A nanobody against an actinomycete MOSC domain protein

How do you grip a surface that offers exposed backbone, hydrophobic side chains and charges all within a short distance? Any polar group you cover needs a partner to replace its water, and any nonpolar patch needs a matching shape. That is the problem posed by this site on a MOSC domain-containing protein from Actinomycetes.

Here is the target: MSPFVNPRASGAASDATDVLWSGVLLEVFAAETAGVEMHALAEAELLAGVGIHGDRYATGRGHYAHLPHADRQLTLIAQEVLDAVEAETGIRLSGQESRRNMVTRGVPLNDLVGTYFAIGDAVVFGGRLNVPCAYLERLIDKPVFTPLVGRSGLNCQIVRGARVRPGQVIRPLPDWPGDSSSPNGPGDPS

And here is our starting nanobody: QVQLQESGGGLVQAGGSLRLSCAASGNTDIIARMGWYRQAPGKERELVASISRGGYRYYADSVKGRFTISRDNAKNTVYLQMNSLKPEDTAVYYCAAISYWNVRPGNLKPEDYDYWGQGTQVTVSS

A model of the two together, with the target as the first chain:
């Protein structure tokens, strides 16, 4: 093993651990208030700093709205996890029942903490890993807490809004200029 | 707790290269982003480069195209490859890390970083 400097200095150089991923948005859901059944959207309007237009956390009506955090704007779960829960436990947990805004495939959600990535034309920032809770179990009457530990999804902030729809690409944004020294950041309104 | 240890600093002539390393130890699973700050005598600390767990990279305008940040997750180590060094790059370089509890878009302020190394001197002679 050589400690020598990598001669590729283009800013895109990475080790094997930086292999680029690409995924797909499978489903999008929202609910107007806490406790109401999530409904599938053919298209969603992502609002920077806010959430999905018409969703419970965009309007302050979510179950945890009294415990605000900037990463409640958009919540993701991997289809691979939903499939694994059913294979391992026999419990079918649908994307709708998960109460996440988005179901993804091919997206390494746990690795995206502190990371900018694109969903179609939207830009999002990975915040905290989602932690399973008793509220979900009560709401859907299924014992999904334990099977979801360590793989319960990702809470996100919306950095740049866009209209998005199932089938669109989810991809890394390694060069996003979000850490500029400007107090207002790069995407200030025109 | 997390400890950060820098190495690789030193004296180099203008146009030369150095590679800094920052090894993280302790409870490293909580680290969301690591980066390099530098501080020249009489100047404020400035963010030079950072890399997130997911591979998002940031570079200050003054170092773009010359510096490359990378990580080795198996060793919990972040590297800063510094090429085409200029006398203006002379500074103490500090490794810093932010936990996933404090991570947010635009983490450019030193007070947002939870963990700091002791620093390593880089001197670029003209």
């Amino acid at each position: 093993m050589s400690p020598f400097v990598n001669p590729r200095a283009s800013g895109a150089a990475s080790d094997a651990t930086d292999v680029l991923w690409s995924g797909v948005l499978l489903e999008v859901f929202a609910a107007e208030t806490a406790g109401v059944e999530m409904h599938a959207l053919a298209e969603a309007e992502l609002l920077a700093g806010v959430g999905i237009h018409g969703d419970r956390y965009a309007t302050g009506r979510g179950h945890y709205a009294h415990l605000p955090h900037a990463d409640r704007q958009l919540t993701l779960i991997a289809q691979e996890v939903l499939d694994a829960v059913e294979a391992e436990t026999g419990i079918r947990l649908s994307g709708q029942e998960s109460r996440r805004n988005m179901v993804t495939r091919g997206v390494p959600l746990n690795d995206l903490v502190g990371t900018y990535f694109a969903i179609g034309d939207a830009v999002v920032f990975g915040g905290r890993l989602n932690v399973p809770c008793a509220y979900l179990e009560r709401l859907i009457d299924k014992p999904v807490f334990t099977p979801l530990v360590g793989r319960s999804g990702l809470n996100c902030q919306i950095v740049r809004g866009a209209r998005v729809r199932p089938g669109q690409v989810i991809r890394p944004l390694p060069d996003w200029p979000g850490d500029s020294s400007s107090p207002n950041g790069p995407g200030d309104p025109s | 707790q997390v400890q950060l240890q820098e190495s690789g600093g030193g004296l180099v002539q203008a146009g030369g290269s150095l590679r800094l390393s920052c090894a993280a130890s302790g409870n490293t699973d909580i680290i969301a982003r690591m980066g390099w700050y530098r501080q020249a005598p009489g100047k404020e600390r400035e963010l030079v480069a950072s890399i997130s767990r997911g591979g998002y990279r940031y570079y200050a305008d003054s170092v773009k195209g010359r510096f490359t940040i990378s990580r080795d997750n198996a060793k919990n180590t972040v590297y800063l490859q510094m090429n085409s060094l200029k006398p203006e790059d002379t500074a103490v370089y500090y490794c810093a890390a932010i936990s996933y509890w404090n991570v947010r878009p635009g983490n450019l302020k030193p007070e947002d970083y939870d963990y700091w190394g002791q620093g390593t001197q880089v001197t670029v002679s003209s």

Nothing here is measured: every structure and every effect on binding is a model's prediction. Residues are numbered sequentially along each chain, without an antibody numbering scheme.

At the start, the binder's CDR2 lies against target D111, T115 and the loop carrying P174 and W176. CDR3 covers target G114, Y116, F125 and Q157, while R33 in CDR1 reaches the target's G114 backbone and D179. Each trial mutates the best binder so far, which we call the template.

Trial 1. The variant Y56T with Y58H gives a predicted loss of affinity. In the template, these CDR2 tyrosines cover a lot of target: Y56 rests on T115, Y116, P174 and W176, Y58 on D179 and S180, and each makes a hydrogen bond to backbone. With both made smaller, no reliable pose emerges, and we cannot divide the blame.

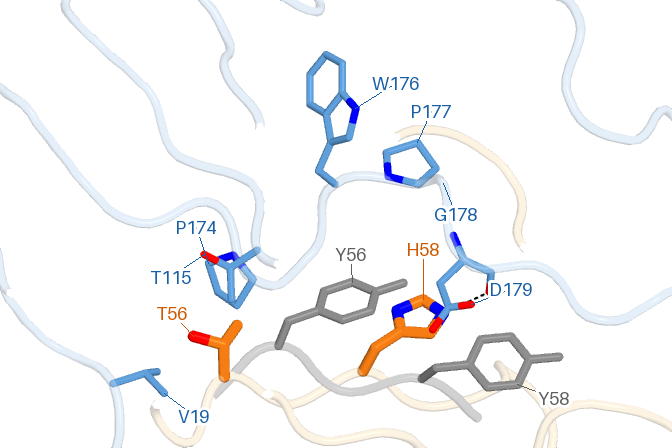
Y56T and Y58H near target T115, P174, W176 and D179, with old side chains gray, new ones orange and target residues blue. The close-ups each come from a single predicted structure, whose polar contacts are dashed; a bond that most other predictions lack is treated as absent in the text.

Trial 2. For this binder, R53K with Y56S is predicted to help binding. In CDR2, R53 only grazes target N110, D111 and V113, and lysine grazes D111 alone. Serine 56 gives up most of the tyrosine's contacts but keeps target T115. The pose shifts, and binder S52 also settles against T115. Perhaps the small side chain lets the loop sit closer, though neither mutation is tested alone. This becomes the template.

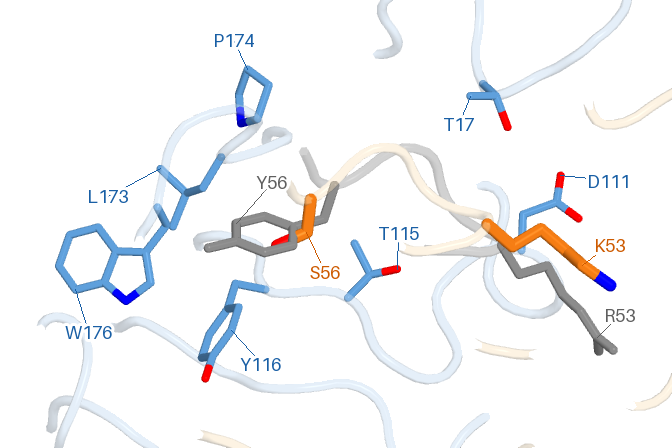
R53K and Y56S near target D111, T115, Y116, P174 and W176.

Trial 3. With R33I applied, binding is presumably much reduced. The CDR1 arginine donates a hydrogen bond to the backbone of target G114, which isoleucine's side chain cannot do, and the variant has no dependable pose. In this template, that bond may help hold the binder in place.

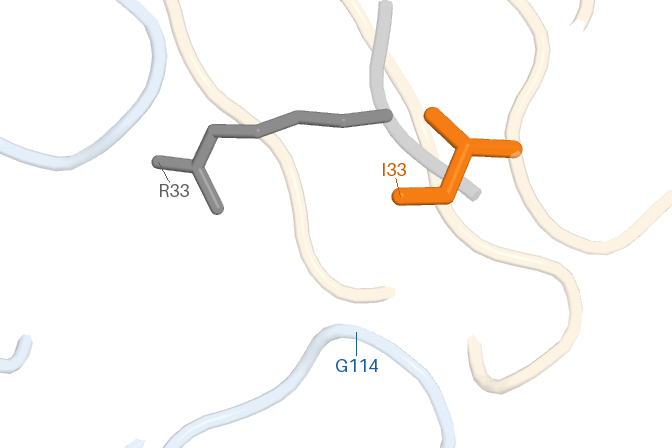
R33I beside target G114.

Trial 4. Carrying R33K and Y58E, the nanobody is probably a weaker binder than the template. Lysine keeps the charge but merely brushes target G114, without the hydrogen bond. Binder Y58, by now only skimming target P177, becomes a glutamate with no lasting contact. Either the lost bond or an acid near an already acidic target loop could be the cost.

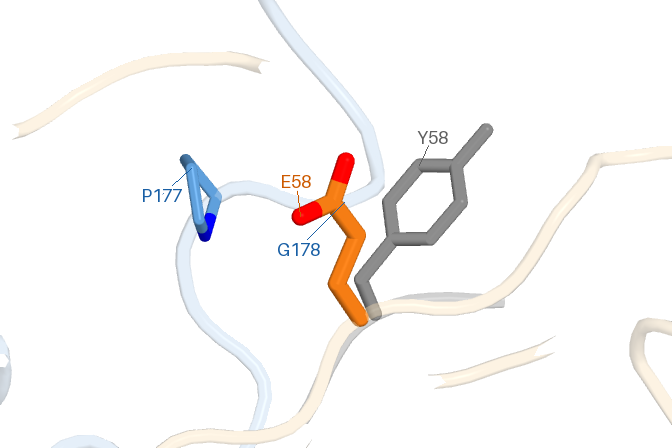
Y58E near target P177 and G178.

Trial 5. For the G55T variant, predicted affinity falls. This CDR2 glycine lightly touches target T115 and P174, whereas threonine just reaches target D18. The pose moves, and binder S52 loses its packing against T115. Glycine allows backbone angles that a branched residue resists, which may matter in this turn.

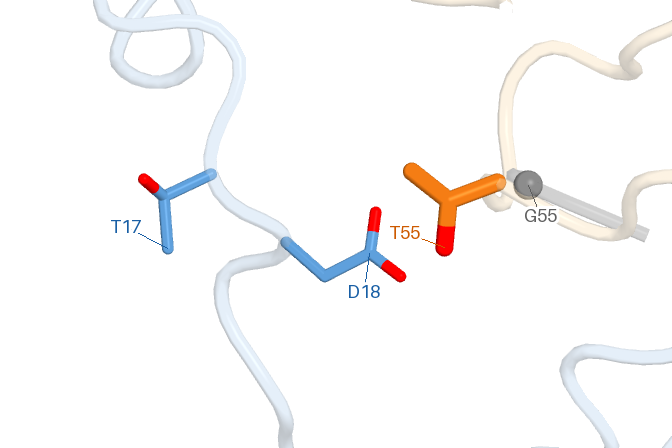
G55T near target T17 and D18.

Trial 6. Next come S52R and Y58R, probably far looser than the template. Binder S52 nestles against target G114 and T115 and hydrogen-bonds to the latter, while Y58 is peripheral. With two arginines, no trustworthy pose is found. Crowding at the snug position 52 is a plausible cause, but it is not isolated.

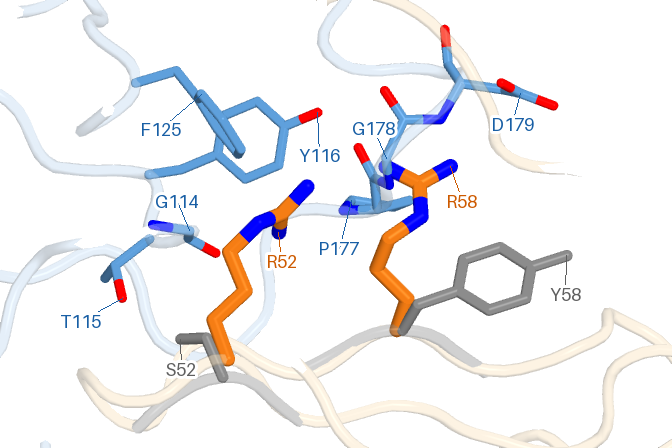
S52R and Y58R laid onto the earlier design's pose, near target G114, T115, P177 and D179.

Trial 7. The variant S56R with Y58H brings a large predicted loss of affinity. A long cation replaces the serine lying against target T115, histidine replaces a tyrosine that hardly meets target P177, and the pose becomes uncertain. Position 56 may now lack room, although Y58H appears in both this loss and the first.

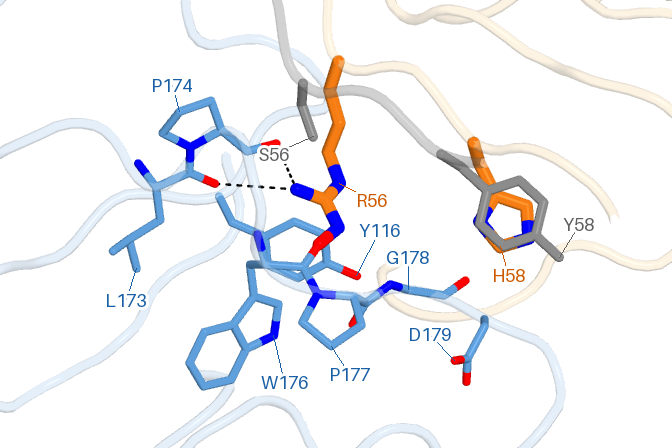
S56R and Y58H near target Y116, P174, W176 and P177.

Trial 8. For this binder, K53Q is expected to hinder binding severely. The lysine makes only glancing contact with target D111, yet glutamine leaves no convincing pose. Charges attract without close packing, so I would infer that a cation is useful beside this aspartate.

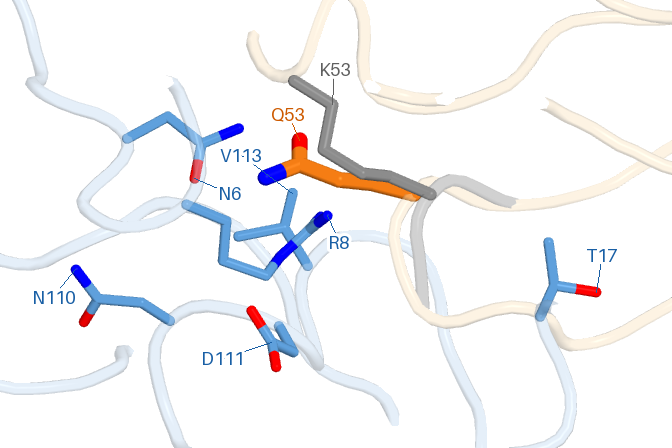
K53Q near target N110, D111 and V113.

Trial 9. With P105Y applied, binding is presumably reduced. This CDR3 proline sits against target Y116, F125 and Q157. Tyrosine keeps all three and adds V159, and in the shifted pose binder K53 presses against target D111. The added contacts do not explain a loss; perhaps proline's compact, rigid ring shapes the loop better.

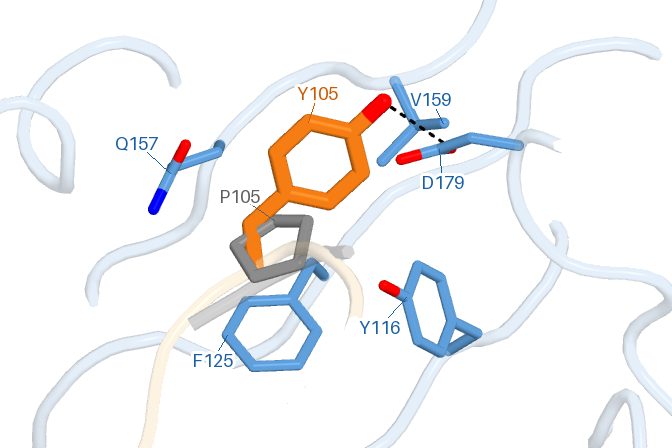
P105Y among target Y116, F125, Q157 and V159.

Trial 10. Carrying G55S and P105G, the nanobody is probably a much weaker binder than the template, and it cannot be placed with confidence. Glycine 105 removes the ring that meets target Y116, F125 and Q157, while serine 55 adds a side chain in the turn near target T115. Both positions have already fared worse when changed alone, so either could be responsible.

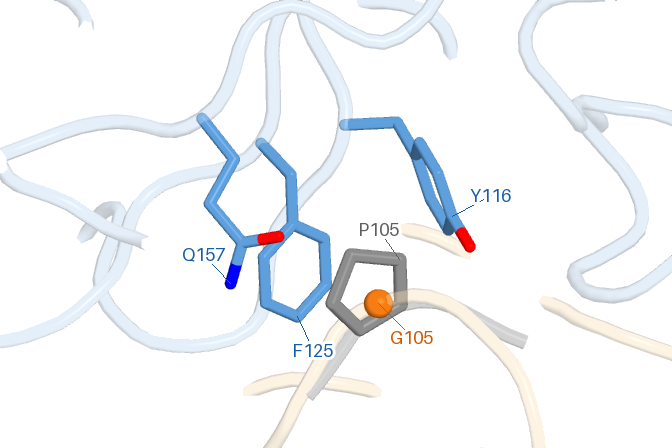
P105G laid onto the earlier design's pose, near target Y116, F125 and Q157.

Trial 11. For the variant with R33I and Y100L, predicted affinity rises. Isoleucine trades the hydrogen bond to target G114 for nonpolar contact, and leucine, in CDR3, takes over the tyrosine's contact with target V113. The pose shifts: binder A32 and V103 now also meet V113, and V103 reaches target G127. Remember that R33I alone is a large predicted loss. Leucine apparently changes its setting, perhaps letting a hydrophobic cluster close around V113, though Y100L is never tried alone. Both mutations enter the template.

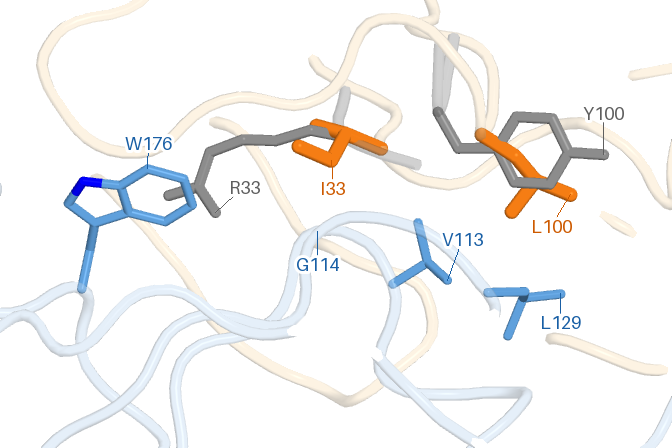
R33I and Y100L near target V113 and G114.

Trial 12. Now R57K with Y58F, probably far looser than the template. In CDR2, R57 makes a backbone-to-backbone hydrogen bond with target P174, and Y58 has no persistent contact. Both substitutions are conservative, yet no credible pose survives. The contacts do not tell us why.

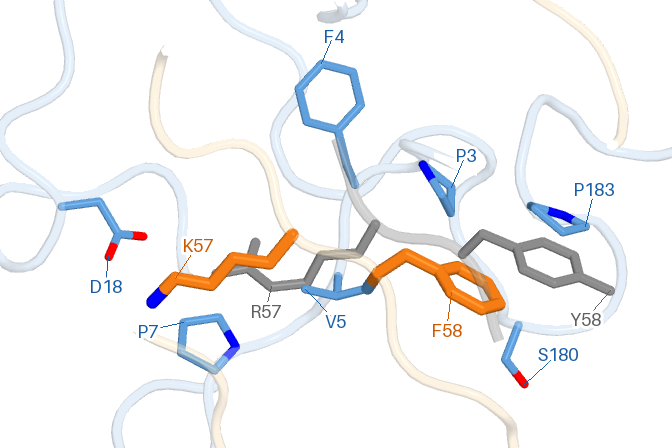
R57K and Y58F near target F4, P7, D18 and S180.

Trial 13. The variant R57N gives a large predicted loss of affinity, again without a well-defined pose. Asparagine could in principle make the same backbone bond to target P174, so the arginine side chain seems to contribute something more. Charge alone may not be it, since the lysine variant also fares badly, albeit with a second mutation.

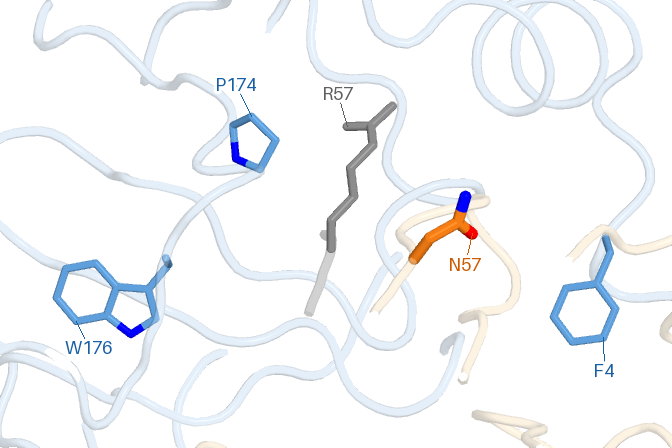
R57N near target F4, P174 and W176.

Trial 14. For this binder, S56Y with L100P is predicted to hinder binding badly. Serine 56 now both touches target T115 and hydrogen-bonds to the backbone of target Y116, an arrangement a bulky ring probably disrupts. Proline may also distort CDR3 where leucine meets target V113. No firm pose remains to separate these effects.

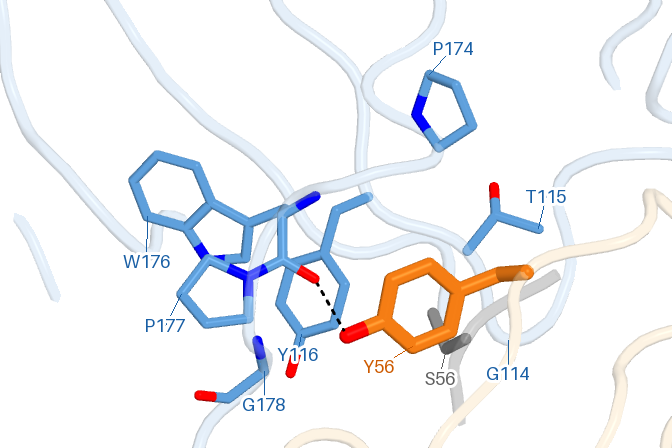
S56Y near target T115, Y116, P174 and W176.

Trial 15. With S56Y and L100Y applied, binding is presumably much reduced, and the pose is again unresolved. These are the starting tyrosines, restored where serine meets target T115 and Y116 and leucine meets target V113. Residues that fit the starting design apparently no longer fit together alongside binder I33 and K53.

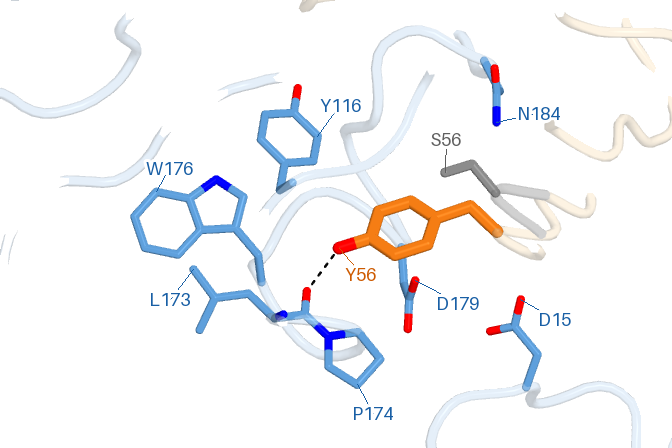
S56Y near target Y116, L173, P174 and W176.

Trial 16. Carrying Y113W, the nanobody is probably a stronger binder than the template. This is the binder's position 113, in CDR3, and neither ring makes sustained contact with the target. The pose shifts, so tryptophan might act by supporting the loop, but the contacts offer no explanation. We keep it.

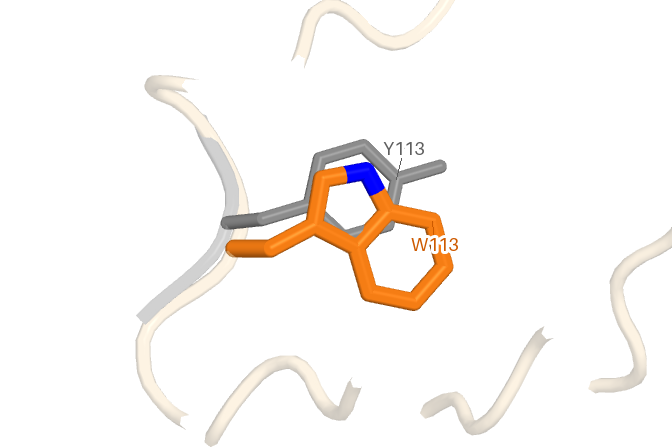
Y113W, with no target residue close enough to be drawn.

That last template is the best design overall. It carries R33I, R53K, Y56S, Y100L and Y113W, has a confidently modelled interface, and is predicted to bind far better than the start.

Its sequence is: QVQLQESGGGLVQAGGSLRLSCAASGNTDIIAIMGWYRQAPGKERELVASISKGGSRYYADSVKGRFTISRDNAKNTVYLQMNSLKPEDTAVYYCAAISLWNVRPGNLKPEDWDYWGQGTQVTVSS

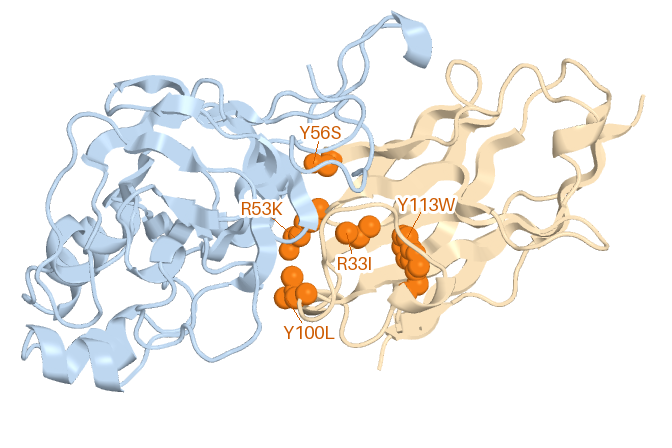
The whole final complex, with the target pale blue, the binder pale orange and side chains that differ from the start as orange spheres.

So what does this target want? The predictions favor compact hydrophobic side chains around its V113 and G114, supplied by binder A32, I33, L100 and V103, with isoleucine favored only in leucine's company. They favor proline at binder 105 against target Y116, F125 and Q157, and a cation at 53, where the final lysine forms a salt bridge with target D111.

Along target T115 and Y116, they favor a small CDR2: hydrogen-bonding serines at 52 and 56, and glycines at 54 and 55. The binder's backbone does much of the polar work, with G54 bonding to target D111 and T115, R57 to P174, W101 to R128 and G106 to Y116. Arginine at binder 57 and tryptophan at 113 are preferred for less clear reasons, and no variant replacing Y58 improves on its template.

On these predictions, avoid bulk at binder 52, 55 and 56 in this pose, avoid neutralizing 53, and avoid replacing P105, even with a residue that touches more of the target.